# Side-chain swaps in a minibinder against a DUF3387 domain

The surface that the binder covered, on a DUF3387 domain-containing protein from Dadabacteria bacterium, was made of helices and an adjoining loop, with hydrophobic side chains lying among charged ones. The binder was a helical miniprotein of 63 residues.

Target sequence: MKSEERNYIADIERYFLGLAGKGLMLSARDYGFIRELGERSVSKEMVIKAIAYGFEKKRQRGARDPRGLFNIRQEIEEYLKIQLAEPESRQVEPRSAAFAKSSIIENILKKLDKIIIEEKREDIRGKYEELRRKVRETDSLDSTNVYKEFDSLWRDFVEDVFRGLSVERQKQITAAARNRLPSEAKLYDEDAKGRTLNAFRDEIVCETLGINNVFTMK

Starting binder sequence: SRRRRRKIEEAERMFDRRREPLKELGYQIAENGFNDEDYEEFRTAYRRLRSEFRAELREARRA

The two are predicted to dock like this:
């Protein structure tokens, strides 16, 4: 239950910031609004579609892109009213959501192009090129499924970078990850412990090699 | 220039790292609601972090 609440919040946050493209941080009011939507049992998928609708409405007016989620609260509420009145239309991805998805993908591809040009380490550059190809392939996915794929692509990329390091560096990073385990980790089952270790390993790989998550950076 | 771009990227990495504790407070607000104390703590930390990040970007862009 708590992990699903965290996924709800995190996925909505990530979608909004990715669509805004400016590295904005959500405000206290934005998080409060996400809570309100969750209390009303509004699905994550519906919120994502409503956000895309809100950006489209702002752009149709010639307005600046929203600075925060609360700035499009009115547009989000409007979208939700429409969807409640016509439940069968919820299954069809609206044009605004599909367009927002393509815009997010294009922003990520632009970041990857810049990273690839600057990356001097040939083996890492090749892995970025493969990541770029895979990101391009996500345009065929539904708006909500594309974010699940981004998470998978990032984990696979970092894993691939890790496996490309010398055996000695791999051992050093693995040991450092074990040293980051909190005392509570002795209570984890083996699967939870493994996931925690992999998260710390990936963090250390990224810190050591100066790698920023392309799906969350500005 | 490549030097300027690297300095901007360094500033962005520092911002991402420093905002992580604030994101945790934001998640607690979304999960549990907020009171005046939580709101003010978040607002103060957010303003400070944003101001510091903007200053670092200005410095990096002068490079």
């Amino acid at each position: 239950m708590k992990s699903e609440e965290r996924n709800y919040i995190a996925d909505i946050e990530r979608y909004f910031l990715g669509l805004a493209g400016k590295g904005l941080m959500l405000s206290a009011r934005d998080y409060g609004f996400i809570r309100e939507l969750g209390e009303r049992s509004v699905s994550k998928e519906m919120v994502i579609k409503a956000i895309a609708y809100g950006f489209e409405k702002k752009r149709q007016r010639g307005a600046r892109d929203p600075r925060g989620l609360f700035n499009i609260r009115q547009e989000i509420e409007e979208y939700l009213k429409i969807q409640l009145a016509e439940p069968e239309s919820r299954q069809v991805e609206p044009r605004s959501a599909a367009f927002a998805k393509s815009s997010i993908i294009e922003n990520i591809l632009k970041k990857l192009d810049k990273i690839i040009i600057e990356e001097k380490r040939e083996d890492i550059r090749g892995k970025y090129e493969e990541l770029r190809r895979k990101v391009r392939e996500t345009d065929s996915l539904d708006s909500t499924n594309v974010y699940k794929e981004f998470d998978s692509l990032w984990r696979d990329f970092v894993e691939d970078v890790f496996r490309g390091l010398s055996v000695e560096r791999q051992k050093q990073i693995t040991a450092a990850a074990r040293n980051r385990l909190p005392s509570e980790a002795k209570l984890y089952d083996e699967d939870a412990k493994g996931r925690t270790l992999n998260a710390f390993r990936d963090e250390i790989v990224c810190e050591t090699l100066g790698i920023n998550n392309v799906f969350t950076m500005k | 220039s490549r030097r300027r771009r690297r300095k901007i990227e360094e500033a962005e990495r520092m911002f991402d790292r420093r905002r992580e504790p604030l994101k945790e407070l934001g998640y607690q607000i979304a999960e549990n609601g907020f009171n005046d104390e939580d709101y003010e703590e978040f607002r103060t930390a957010y303003r400070r972090l944003r101001s510091e990040f903007r200053a670092e970007l200005r410095e990096a862009r002068r490079a």

At the start, the binder's first helix lay against target R6, I9, E13 and Y31, and both binder helices touched M25 in the target loop. All structures and effects on binding were computed, not measured, and reflect how a structure prediction model judged the interface. Each candidate was made from the best design so far, called the reference, and compared with it.

## Q28L and Y46H

The first candidate combined Q28L in helix 1 with Y46H in helix 2. The glutamine had only grazed target R6, while the tyrosine had rested on target M25.

Predicted affinity was essentially unchanged, so the starting design remained the reference. H46 still touched M25, and L28 found no lasting partner. The binder shifted, moving its Y27 from target A10 and E13 toward M1. Either ring at position 46 seemed able to cover the methionine.

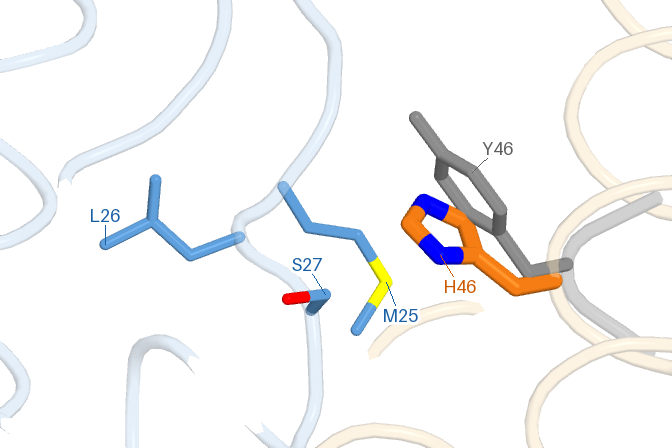
Y46H beside target M25, L26 and S27, with the old side chain in gray, the new one in orange and target residues in blue. Throughout, dashed lines are the polar contacts of just the one model drawn; the text goes by what most predictions agree on, which may be fewer bonds.

## N32M

N32M put methionine in place of a helix 1 asparagine that lightly brushed target R35.

The modelled interaction got weaker, and the swap was dropped. The binder could not be placed reliably on the target, so no contacts were available to explain the loss.

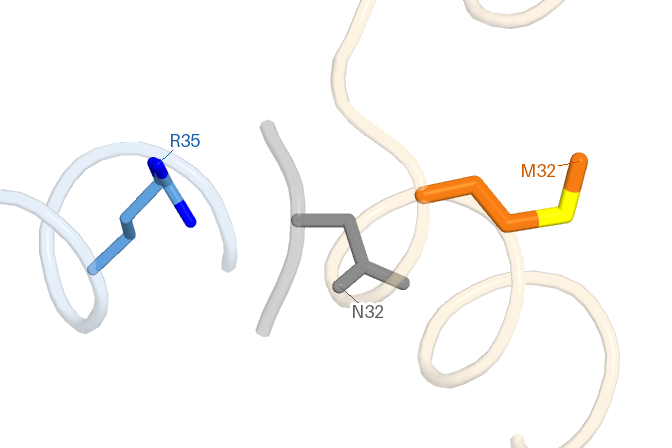
N32M near target R35, with the variant laid onto the reference pose.

## F42W

In helix 2, F42W enlarged an aromatic side chain that lay against target S27, A28 and Y31.

Predicted affinity rose, and this candidate became the reference. W42 kept S27 and A28 but exchanged Y31 for M25. The binder settled differently: its R5 reached target E118 and E119, its F15 met target K218, and its Y27 left target A10 and E13. The broader indole probably suited the surface around M25, although the new pose may have contributed too.

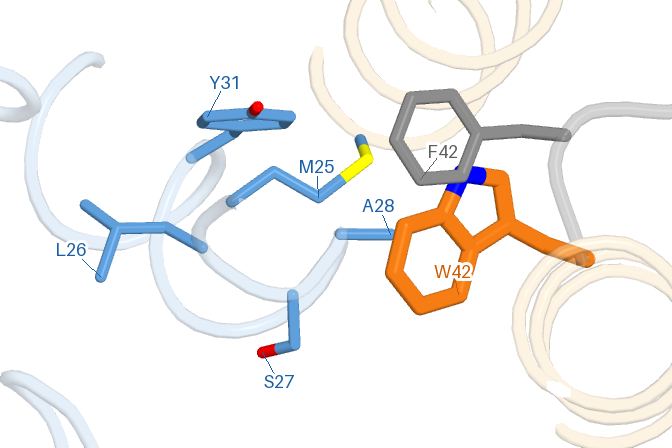
F42W with target M25, L26, S27, A28 and Y31.

## K23M

Binder K23, in helix 1, formed a salt bridge with target E13 and leaned on M25. K23M removed its charge while keeping a long side chain.

Computed binding held level, and lysine stayed. M23 only skimmed target E13, M25 and Y31, but binder R19 now paired with E13, which may have compensated.

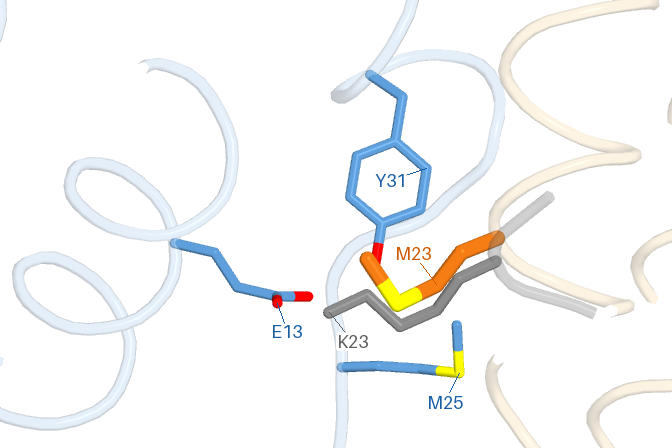
K23M with target E13, M25 and Y31.

## R13H

R13H shortened a helix 1 residue that made only glancing contact with target E207.

The swap was predicted to leave binding much as it was, and it was not kept. Histidine touched E207 just as lightly, suggesting that the position contributed little in this design.

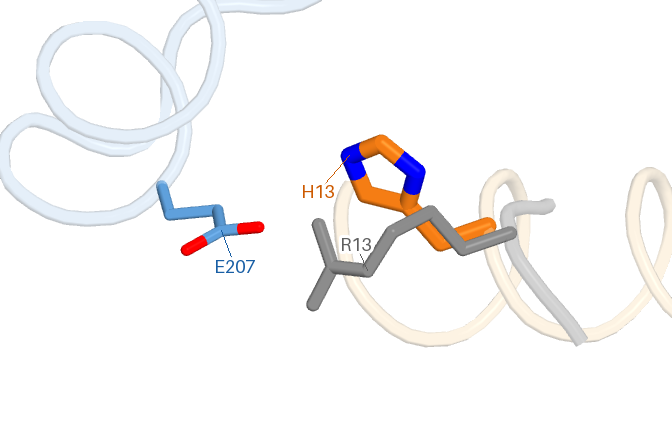
R13H beside target E207.

## E9Y and R19K

Two helix 1 swaps came together, E9Y and R19K. Binder E9 had touched target N212. Binder R19 had hydrogen-bonded to the backbone of target L24 and lain against M25, close to the like charge of K218.

Predicted affinity was much higher, and both swaps entered the reference. Y9 spread over target C206, E207 and I211, while binder E12 took up N212. K19 lost the arginine's loop contacts and stayed near K218. The tyrosine's added packing was a plausible cause, but neither swap was tested alone.

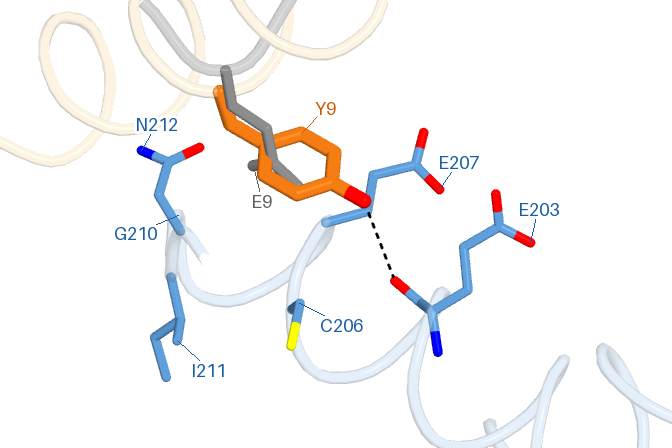
E9Y with target E203, C206, E207, G210, I211 and N212.

## F34Y

F34Y added a hydroxyl to a phenylalanine in the binder's loop that scarcely reached target R29.

No clear change in predicted affinity followed, and the reference stood. Tyrosine remained at the fringe of R29, its hydroxyl apparently without a useful partner.

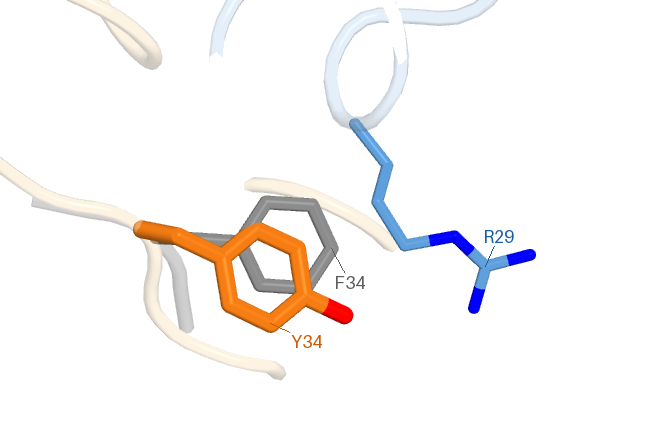
F34Y beside target R29.

## F15Y

The same chemical change was made in helix 1 by F15Y, where the ring sat against target L24 and K218.

The modelled interaction was about as strong as before, so phenylalanine was retained. Y15 preserved both contacts and hydrogen-bonded to the L24 backbone. A new hydrogen bond often does little more than replace one made with water, which may have happened here.

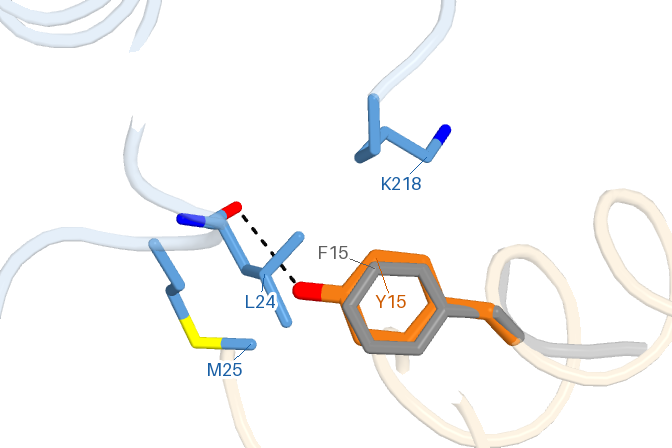
F15Y with target L24, M25 and K218.

## E12W and F15D

This candidate carried E12W and F15D on neighboring turns of helix 1. The glutamate had touched target N212 and M217 and formed a salt bridge with K218, while the phenylalanine had covered L24 and K218.

Computed binding went down sharply, and the pair was discarded. In a shifted pose, W12 reached target L24, but D15 made no persistent contact. Losing a salt bridge and aromatic packing together probably undermined the region around K218, though the two effects could not be separated.

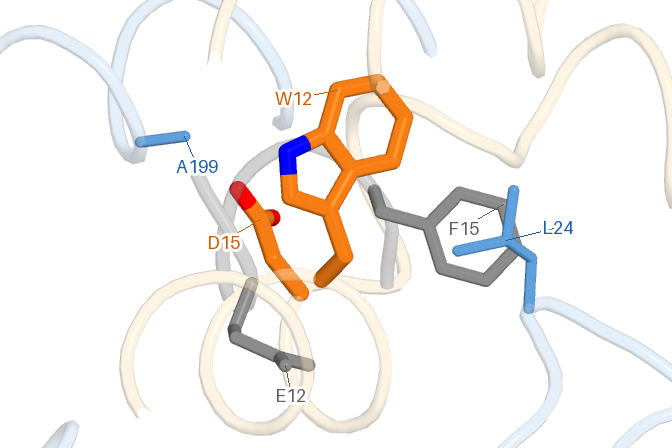
E12W and F15D with target L24 and A199, with the old binder laid onto the new pose.

## Y27F and R50M

Y27F removed the hydroxyl from a helix 1 tyrosine that contacted target M1, R6, I9 and Y31. With it came R50M, replacing a helix 2 arginine that rested on target L24.

Predicted affinity fell, and neither swap was carried forward. F27 lost R6, whereas M50 kept L24 and added M25. Elsewhere some contacts formed and others vanished, including binder A30 against target Y31. These mixed changes offered no clear explanation.

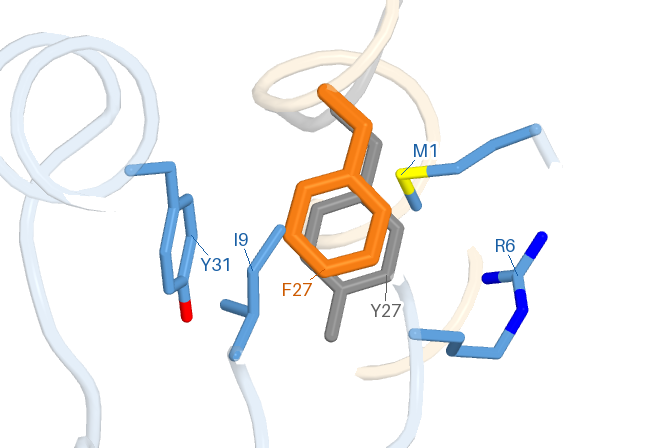
Y27F with target M1, R6, I9 and Y31.

## R5E

R5E reversed the charge of a helix 1 arginine that lay against another positive residue, target R121.

Computed binding stayed about the same, and arginine remained. E5 touched target G210 but sat near the negative E118, while binder R4 paired with E118 and binder R2 approached R121. On this patch of mixed charge, the swap seemed to trade one repulsion for another.

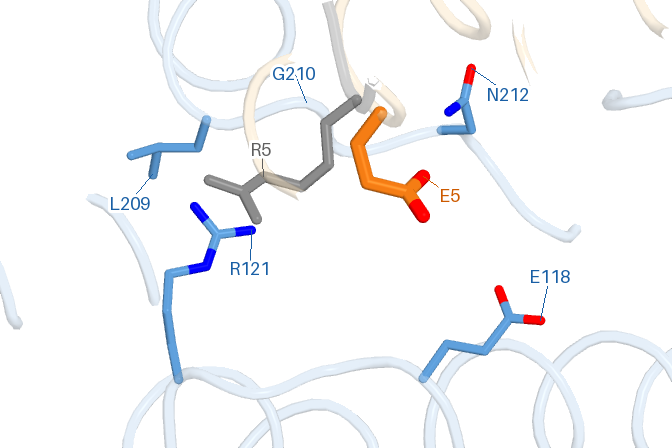
R5E with target E118, R121, L209, G210 and N212.

## L22R

Binder L22, in helix 1, nestled against target M25. L22R replaced it with a longer, charged side chain.

The swap was predicted to weaken binding and was set aside. R22 hardly reached M25, although binder K19 now touched it. The methionine probably favored leucine's compact hydrophobic surface over a group that is costly to remove from water.

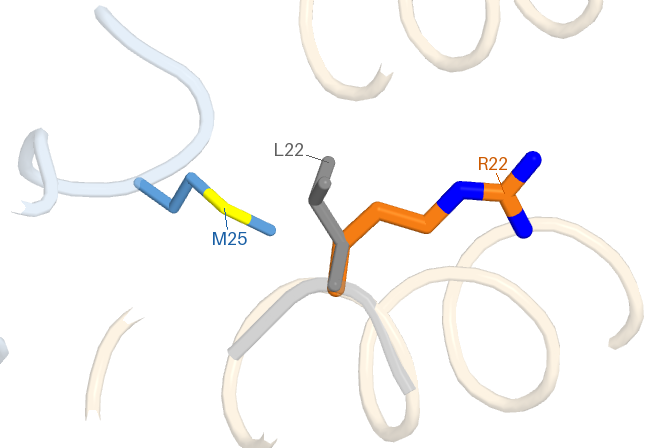
L22R beside target M25.

## R5L and Y9R

R5L and Y9R both altered the early part of helix 1. The arginine had adjoined target R121, and the tyrosine had covered target C206, E207 and I211.

Predicted affinity was lower, leaving the reference in place. L5 merely brushed target E118, G210 and N212. R9 touched C206 and hydrogen-bonded to the I211 backbone, while binder E12 lost target N212 and M217. Thinner packing may have been responsible, but neither swap could be singled out.

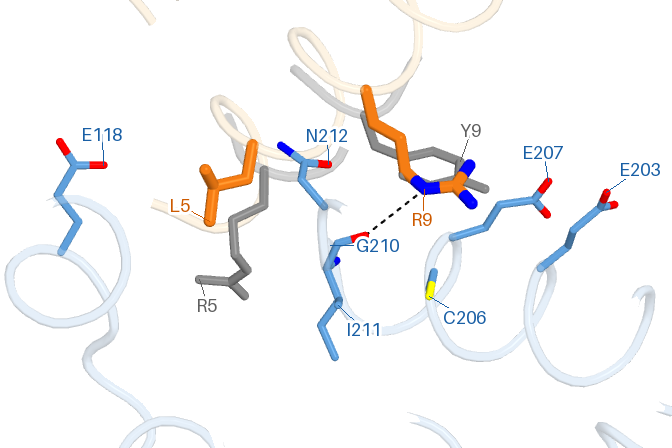
Y9R and R5L with target E118, E203, C206, E207, G210, I211 and N212.

## E31L and F53L

E31L and F53L placed a leucine in each helix. Binder E31 had touched target M1 and formed a salt bridge with R35, and binder F53 had lain against target L24 and K218.

The modelled interaction became far weaker, and both swaps were rejected. L31 still touched R35 but could not pair with its charge, and L53 retained only L24. The missing salt bridge, the smaller hydrophobic surface, or both could account for the drop.

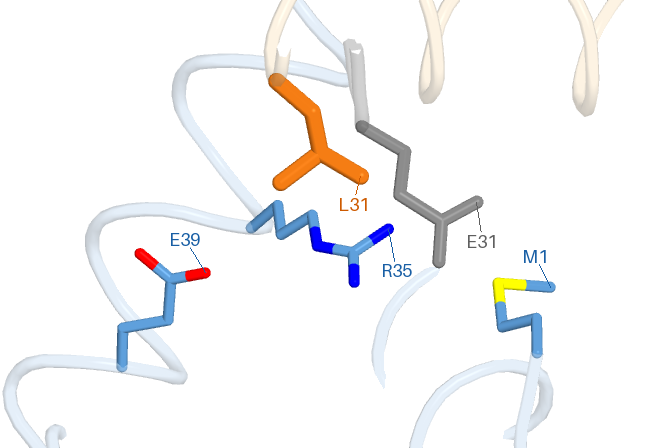
E31L with target M1, R35 and E39.

## Y9R and Y27V

Y9R returned, this time with Y27V. In helix 1 of the reference, Y9 contacted target C206, E207 and I211, and Y27 contacted target M1, R6, I9 and Y31.

Computed binding went up, and the candidate became the reference. R9 formed a salt bridge with target E207 and touched N212, while the smaller V27 sat against Y31 and R35. Nearby, binder R2 met target L209, binder R4 paired with target E118, and binder R5 touched target G210. Since Y9R had also appeared in a losing pair, the difference could have come from valine, from retaining R5, or from how the swaps worked together.

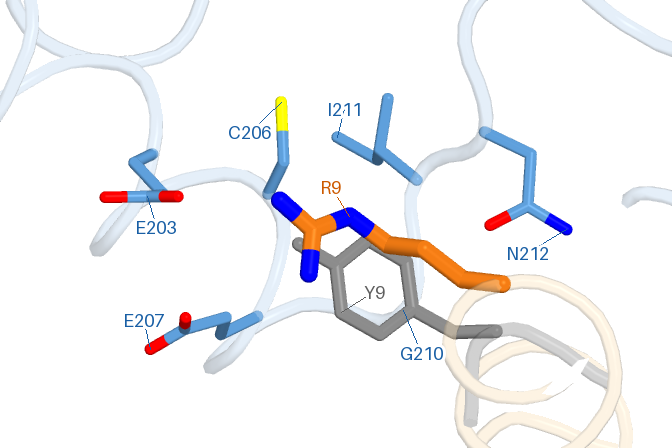
Y9R with target E203, C206, E207, G210, I211 and N212.

## The design with E9R, R19K, Y27V and F42W

That last candidate was the best overall, with predicted affinity far higher than at the start and a confidently modelled interface.

Final binder sequence: SRRRRRKIREAERMFDRRKEPLKELGVQIAENGFNDEDYEEWRTAYRRLRSEFRAELREARRA

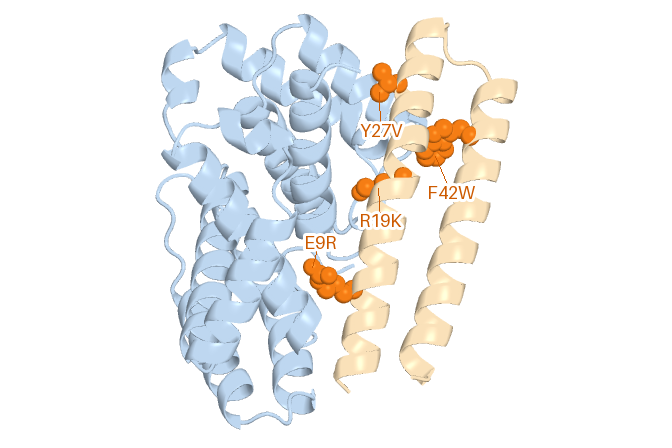
The whole final complex, with the target in pale blue, the binder in pale orange and side chains that differ from the start as orange spheres.

## What this target wants from a binder

The predictions favored hydrophobic cover for target L24 and M25, supplied by leucine at binder position 22 and aromatic rings at 15, 42, 46 and 53. F42W was the only swap to raise predicted affinity on its own. Tyrosine served about as well as phenylalanine at 15.

Around that core, the favored design matched charges: binder R4, R5, R9 and R13 paired with target E118, E119, E207 and E203, respectively. Binder K19 and K23 met target E13, and binder D16, E24 and E31 met target K218, R6 and R35. Not every charge appeared essential, since single swaps at 5, 13 and 23 made little difference in earlier designs. Tyrosine or arginine at 9 and valine at 27 featured in gains, but only as members of pairs.

The predictions argued against arginine at 22 and methionine at 32. They went most strongly against paired swaps that removed both an acidic partner of target K218 or R35 and an aromatic ring lying against target L24 and K218.